Reshaping an antibody against an Eimeriidae thioredoxin

The target is a thioredoxin from the Eimeriidae, a family of single-celled parasites. The site is a patch of helix and loop with a little strand, mixing acidic, polar and hydrophobic side chains.

Target sequence: MPSQLVKSAQEYDAATQEGTVVVTFFATWNGPSRQIKPFVEEQSNKKEYANFKFVQVDADECPELTEREDVSSMPTLKIYKNGKCIQNLAGANVNTVSECLKKLIQAN

Starting antibody variable domains: VH: QVQLEQSGAEVKKPGSSVKVSCKASGPTSTYGSMSWVRQAPGQGLEWMGRINTYRGNTNYAQKFQGRVTFTADKSTATSYMELRSLKSEDTAVYYCARRIVKPDLFAWDVWGLGTTVTVSS VL: DIVMTQSPLSLPVIPGEPASISCRSSQSLLFGDGFTYLDWYLQKPGQSPQLLIYLVSNRASGVPDRFSGSGSGTDFTLTISRVEAEDVGVYYCLQTLSLESLTFGGGTKLEIK

The two are predicted to dock like this:
């Protein structure tokens, strides 16, 4: 499923309220973010992740939200389950994201 | 701009507790991480821990684990640091501080003026 | 906890001359995002600390060009190209690798002689 670009704290709260939600905080100027963003988008379209909602946040467009959520490095991946943050990967990369998503499926 | 106003100086007896307040004002006063840092007379800076003033989660420096509690009241934009079982070694200036770092762009910080806590019999 | 060691403890300088302060960490401050999490603070006499340098080498807003930072891994240096009277105070390095534990160095007092 296509990822949702969130542009405000209100949209973020609504998007992370229910189900399993994978959030990526990114910055367009950040090299690791430029690598991880297309990878996460590719994962969002895989059948094995069809039950997950994928959300993206541009950290420069949402500075208060990134501060509120303790995002101090880019990229950061967060996993929500029914409104509760159950995973936080600061400095996420392709390997750590791939492993996190695989474990999340297995934990169901 | 963001400003941090701290409560006034306190004199305490050993074994008692102290609670220092830090009120934030300005555009981002209700959100983000607030650090507590102390400085004993003639000594260096010592990080005590932080609180996320929106979510309420905390991290305490190992030295203070079990003796310190941070809280925040979002309705008043005020954070609190309570240090229990005071000893003379706790005589210090206690700062609240907030910083924002955007890698490859900018960073800034703001500190309260400090709260002097004197522990003596 | 990551131990931060500063040297020298005290640094007397003549105005107009350069100054250099060393900071060493007990482990690498390089994080998986490619940044190294070492900051420098100045506490002027009678004042609260203020941020000078973040992420090794970036000047905070309003910090003069005469301040520069360098280093990598575990060894870091703050350099003042031409010391001015207003630069007196105590300089601290700070590691910010994780939100869970931050550590200041012991401080370096810069004095005019």
């Amino acid at each position: 499923m296509p990822s949702q670009l969130v542009k405000s704290a209100q949209e973020y709260d609504a998007a992370t309220q229910e189900g399993t939600v994978v959030v990526t905080f990114f910055a367009t100027w950040n090299g690791p973010s430029r690598q991880i963003k297309p990878f996460v988008e590719e994962q969002s379209n895989k059948k094995e992740y069809a039950n997950f909602k994928f959300v993206q946040v541009d950290a420069d467009e949402c500075p208060e939200l990134t501060e509120r959520e303790d995002v101090s490095s880019m990229p950061t991946l967060k996993i929500y389950k029914n409104g509760k943050c159950i995973q936080n990967l600061a400095g996420a990369n392709v390997n750590t994201v791939s492993e996190c998503l695989k474990k999340l499926i297995q934990a169901n | 701009q963001v400003q941090l106003e701290q409560s006034g100086a306190e004199v305490k007896k050993p074994g008692s507790s102290v609670k220092v307040s830090c009120k934030a004002s300005g555009p981002t006063s209700t959100y983000g991480s607030m650090s507590w840092v102390r400085q004993a007379p003639g000594q260096g800076l010592e990080w005590m821990g932080r609180i996320n003033t929106y979510r309420g989660n905390t991290n305490y420096a190992q030295k203070f684990q079990g003796r310190v509690t941070f809280t925040a009241d979002k309705s008043t934009a005020t954070s609190y640091m309570e240090l229990r079982s005071l000893k003379s070694e706790d005589t210090a200036v206690y700062y609240c501080a907030r910083r924002i770092v955007k890698p490859d762009l900018f960073a800034w910080d703001v500190w309260g003026l400090g709260t002097t806590v004197t522990v003596s019999s | 906890d990551i131990v931060m060691t500063q040297s020298p403890l005290s640094l007397p300088v003549i105005p107009g001359e350069p100054a250099s302060i060393s900071c060493r960490s007990s482990q690498s401050l390089l994080f998986g995002d490619g940044f190294t999490y070492l900051d420098w603070y100045l506490q002027k006499p009678g004042q609260s600390p203020q941020l000078l340098i973040y992420l090794v080498s970036n000047r905070a807003s309003g910090v003069p060009d005469r301040f520069s930072g360098s280093g990598s891994g575990t060894d870091f240096t703050l350099t003042i190209s031409r010391v001015e009277a207003e630069d007196v105070g105590v300089y601290y390095c700070l590691q910010t690798l994780s939100l869970e534990s931050l550590t200041f160095g012991g401080g370096t007092k810069l004095e005019i002689k």

The site centers on target residues D60 to M74, with W29 and A90 alongside. Antibody residues carry H: for heavy chain or L: for light, and target residues have no prefix. Numbering runs sequentially along each chain. All structures and outcomes here are computed, with effects judged at the interface rather than measured. Each mutant is made from, and compared with, the best design so far, called the parent.

What happens when H:R55M, H:K102H and L:F31M are combined? H:R55 forms a salt bridge with E69 but sits near the like charge of R68. H:K102 pairs with D60 and hydrogen-bonds to the A59 backbone, while L:F31 rests on S73 and A90. The combination is predicted to be very harmful, and no reliable binding arrangement emerges. Losing two salt bridges may contribute, but the substitutions cannot be judged separately.

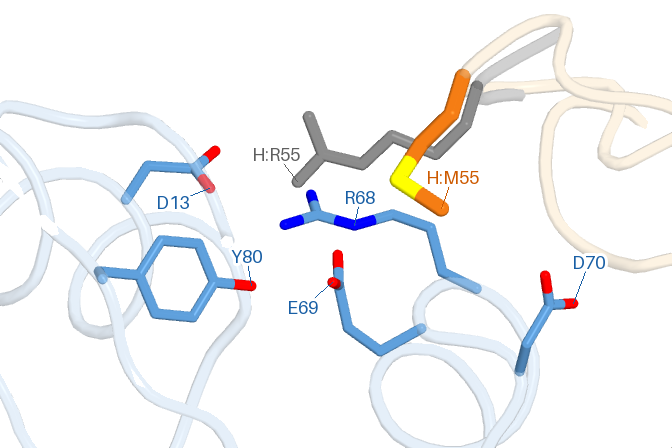
H:R55M near target R68, E69 and D70, with the old side chain gray, the new one orange and target residues blue. The close-ups each come from a single predicted structure, whose polar contacts are dashed; the description keeps to bonds found in a majority of the models.

How do H:R98K, H:L105E and L:L99F fare together? H:R98 makes a salt bridge with E67, H:L105 grazes W29 and D60, and L:L99 lies against D70. The prediction is strongly harmful, with the antibody's placement uncertain. Lysine keeps the charge but has less reach, glutamate may repel D60, and phenylalanine may crowd D70; any could be responsible.

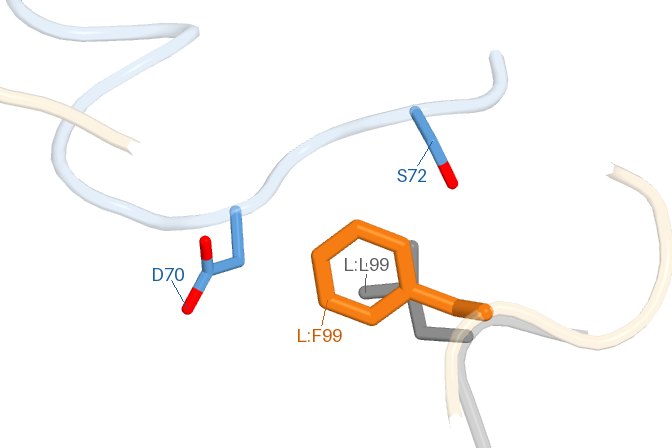
L:L99F beside target D70 and S72.

What about H:R99F with L:Y37R? H:R99 only brushes E67, and L:Y37 has just glancing contact with S72 and S73. This pair is predicted to be helpful, and the mutant becomes the parent. H:F99 makes no lasting target contact, but L:R37 hydrogen-bonds to the S72 backbone. Arginine's long, flexible side chain suits an exposed backbone carbonyl and may explain the gain, although this mutant does not isolate it.

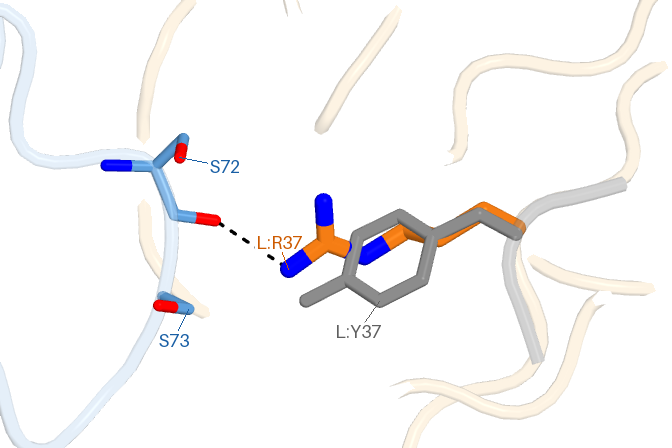
L:Y37R beside target S72 and S73.

Can H:N52P stand in the second heavy-chain loop? The asparagine hydrogen-bonds to the R68 backbone and to D70, against which it also packs. Proline is predicted to be harmful, leaving the docking unsettled. It cannot donate hydrogen bonds and it constrains the backbone, so both the contacts and the loop's shape probably suffer.

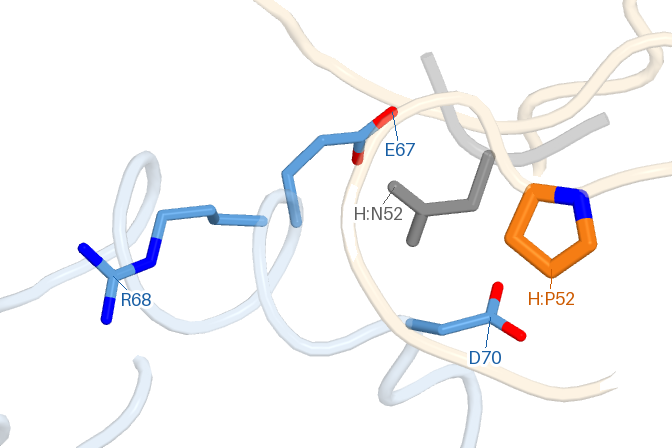
H:N52P among target E67, R68 and D70.

What follows from H:P103W, L:D33V and L:L99K? In the parent, H:P103 sits against W29 and M74, L:D33 against S73, and L:L99 against D70 and S72. Together they are predicted to be very harmful, and the complex has no dependable geometry. Tryptophan might be too bulky here, but the light-chain changes in charge are also suspects.

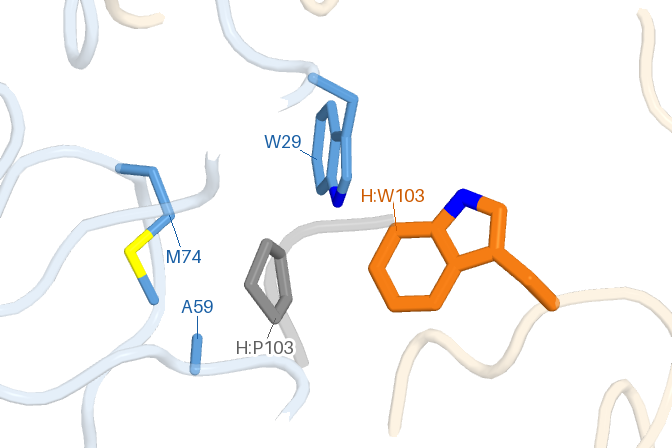
H:P103W laid onto the parent's pose, with target W29, A59 and M74.

What do H:Y31R, H:Y54H and L:R37F do? Both tyrosines lie against R68, H:Y54 also hydrogen-bonds to it, and L:R37 holds the S72 backbone. A strongly harmful effect is predicted, with no trustworthy model of the contacts. The mutant puts a positive charge near R68 and removes the donor for S72, either of which could matter.

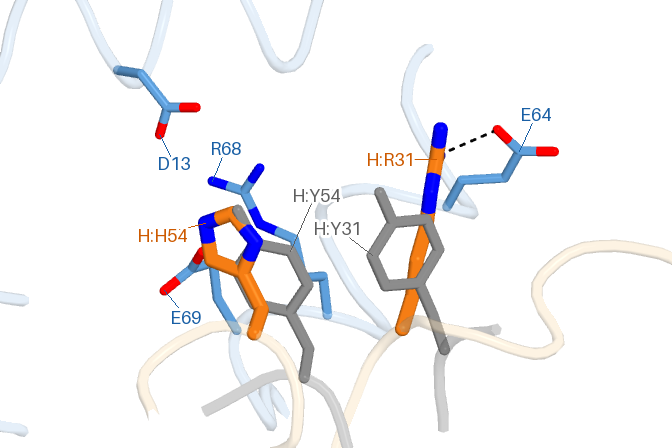
H:Y31R and H:Y54H near target D13, E64, R68 and E69.

Does H:D104G make a difference? The aspartate touches W29 only lightly. Its removal is predicted to be harmless but no improvement, so the parent stays. Glycine has no steady contact, while neighboring H:P103 comes to rest on D60. The aspartate side chain seems to contribute little in this parent.

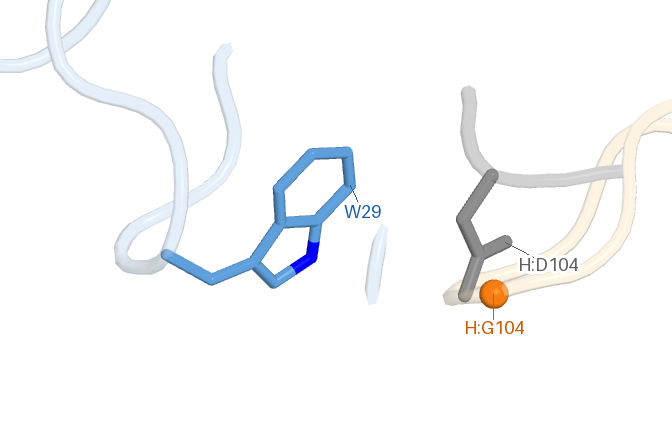
H:D104G beside target W29.

How does H:R55F combine with H:P103G? The arginine pairs with E69 close to R68, and the proline contacts W29 and M74. This mutant is predicted to be very harmful and finds no convincing fit. Phenylalanine offers E69 no polar partner, and glycine changes the loop's flexibility, but their effects cannot be separated.

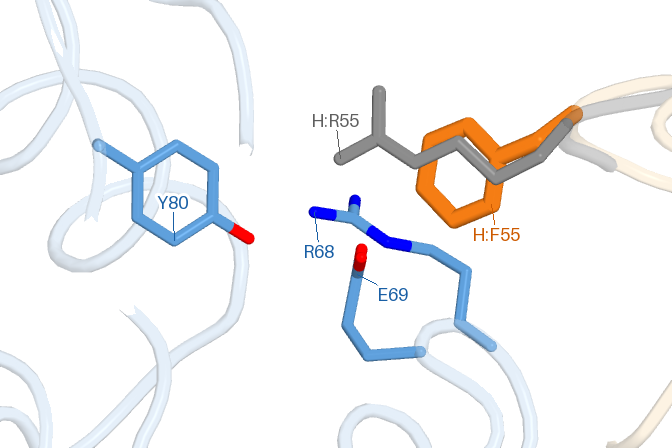
H:R55F laid onto the parent's pose, with target R68, E69 and Y80.

And H:V101P, H:P103G and L:R37Y together? H:V101 lies against S72, H:P103 against W29 and M74, and L:R37 bonds to the S72 backbone. The predicted result is severely harmful, with the binding mode unresolved. Moving the proline could reshape the third heavy-chain loop just as the arginine's hold on S72 is lost.

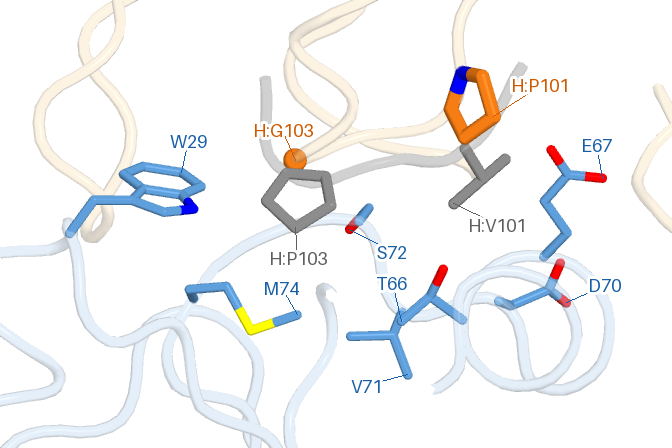
H:V101P and H:P103G laid onto the parent's pose, near target W29, T66, S72 and M74.

What is the effect of H:R50N? The arginine forms a salt bridge with D70. The swap is predicted to be harmless, without a gain, and is not kept. Asparagine makes no steady contact, H:N57 loses its hydrogen bond to D70, and L:F35 leaves W29. The contacts do not explain why these losses cost so little.

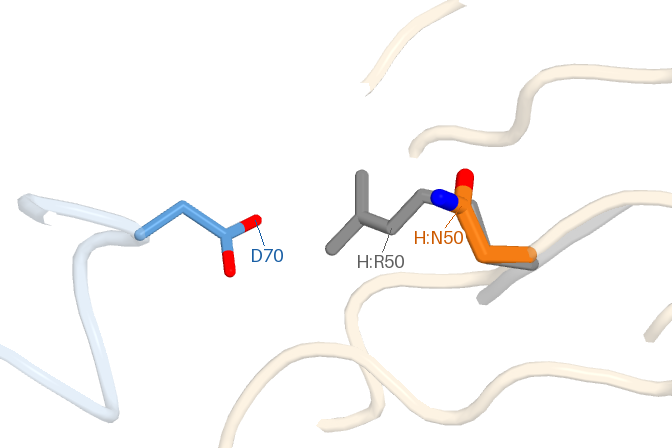
H:R50N beside target D70.

Where does H:P103L alone lead? The proline packs against W29 and M74. Leucine is predicted to be harmless, about level with the parent, which is retained. It touches the same two residues, suggesting that one modest hydrocarbon side chain can replace another on this hydrophobic surface.

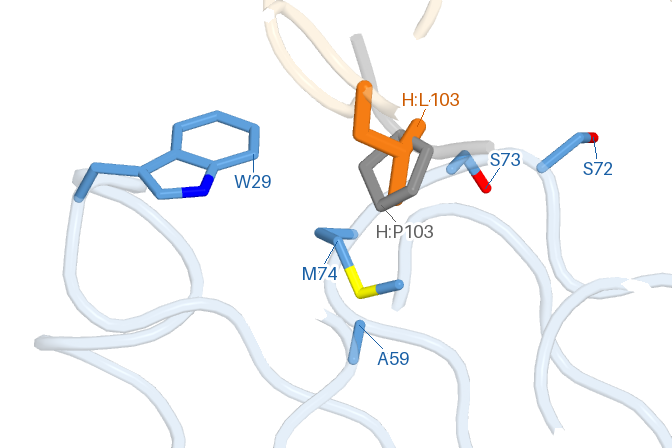
H:P103L near target W29, A59 and M74.

What comes of H:R55Y, H:I100T and L:F31H? H:R55 bridges to E69 beside positively charged R68, H:I100 skims E67, and L:F31 contacts S73 and A90. The trio is predicted to be very helpful and becomes the parent. H:Y55 packs against E69 and hydrogen-bonds to it, H:T100 still skims E67, and L:H31 keeps A90. Elsewhere, H:S29 meets E64, H:F99 meets S72 and H:V101 meets T66, while H:N57 releases D70 and H:P103 leaves W29. Tyrosine may relieve repulsion from R68 while still bonding to E69, which the methionine and phenylalanine side chains cannot do well. All three were tried only in combinations, so that remains an inference.

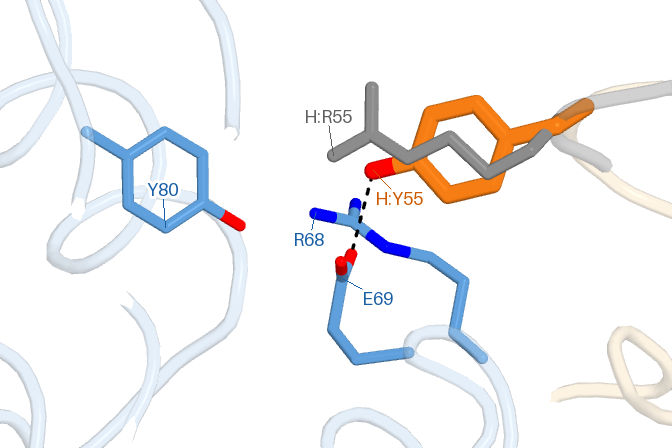
H:R55Y beside target R68, E69 and Y80.

How does H:P103G behave by itself? In this parent, the proline rests on D60. Glycine is predicted to be helpful and is carried forward. It makes only faint contact with W29 and D60, so new packing does not explain the gain; a freer backbone may let the loop settle better. The two earlier mutants with this glycine had other substitutions and a different parent, so their harm cannot be pinned on it.

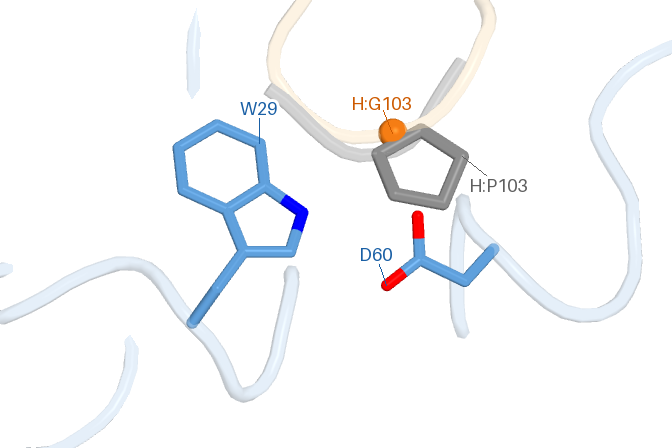
H:P103G beside target W29 and D60.

What changes with H:F106N? The phenylalanine lies against W29, S72 and M74. The prediction is harmful, and the parent stands. Asparagine just grazes S72, and a new hydrogen bond from L:D33 to S73 does not make up the difference. A small polar group is probably a poor cover for tryptophan and methionine.

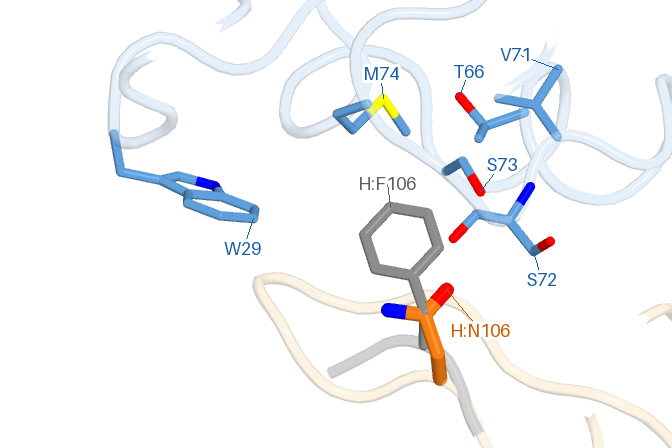
H:F106N near target W29, S72 and M74.

How does L:R37S compare? The arginine hydrogen-bonds to the S72 backbone. This single substitution is predicted to be very harmful. Serine makes no sustained contact, and L:H31 also loses A90. Serine is probably too short to reach S72, and the arginine may help position the whole light-chain loop.

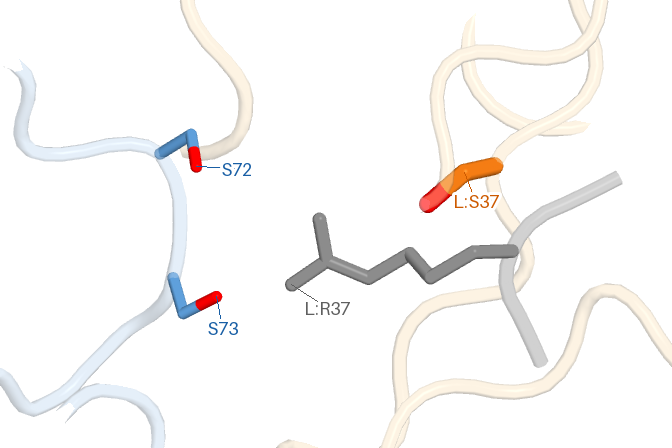
L:R37S beside target S72 and S73.

What does H:Y31H bring? The tyrosine packs against R68. Histidine is predicted to be harmless but no better, and is not adopted. It also lies against R68, suggesting that a smaller flat ring serves about as well.

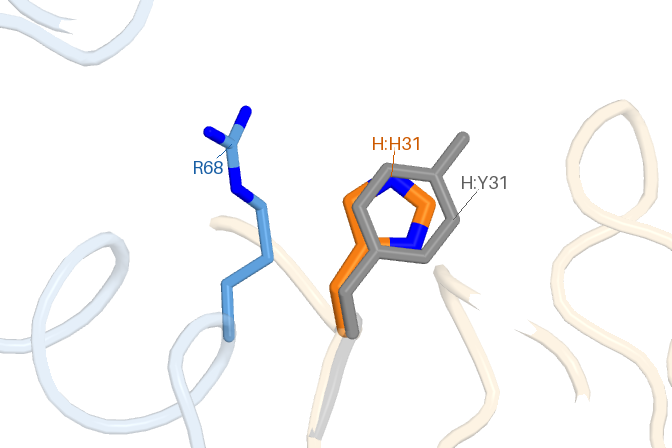
H:Y31H beside target R68.

The best design carries H:R55Y, H:R99F, H:I100T, H:P103G, L:F31H and L:Y37R. It is predicted to be a large improvement on the start, with a confidently modelled interface.

Final sequence: VH: QVQLEQSGAEVKKPGSSVKVSCKASGPTSTYGSMSWVRQAPGQGLEWMGRINTYYGNTNYAQKFQGRVTFTADKSTATSYMELRSLKSEDTAVYYCARFTVKGDLFAWDVWGLGTTVTVSS VL: DIVMTQSPLSLPVIPGEPASISCRSSQSLLHGDGFTRLDWYLQKPGQSPQLLIYLVSNRASGVPDRFSGSGSGTDFTLTISRVEAEDVGVYYCLQTLSLESLTFGGGTKLEIK

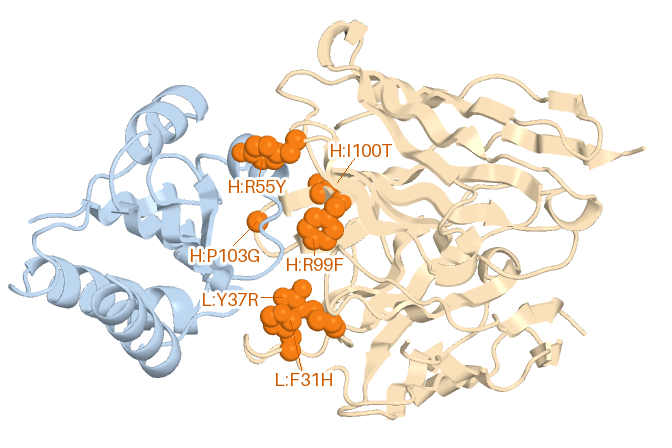
The final complex, with the target pale blue, the antibody pale orange and side chains that differ from the start as orange spheres.

Against this target, the predictions favor a long hydrogen-bond donor at L:37 for the S72 backbone, a large hydrophobic ring at H:106 over W29 and M74, and asparagine at H:52 for the R68 backbone and D70. Single substitutions support each of these. Glycine is favored at H:103 in the final setting, while R68 accepts either tyrosine or histidine at H:31.

With less direct evidence, the predictions favor tyrosine at H:55, a neutral hydrogen-bonding partner for E69 beside R68. The best design also keeps H:R98 paired with E67, H:Y54 against R68 and L:L99 against D70 and S72, though these were changed only in groups. The H:R50 salt bridge and the H:D104 side chain appear dispensable in the parent where they were tried. The changes the predictions most clearly advise against are a short side chain at L:37, a small polar one at H:106 and proline at H:52.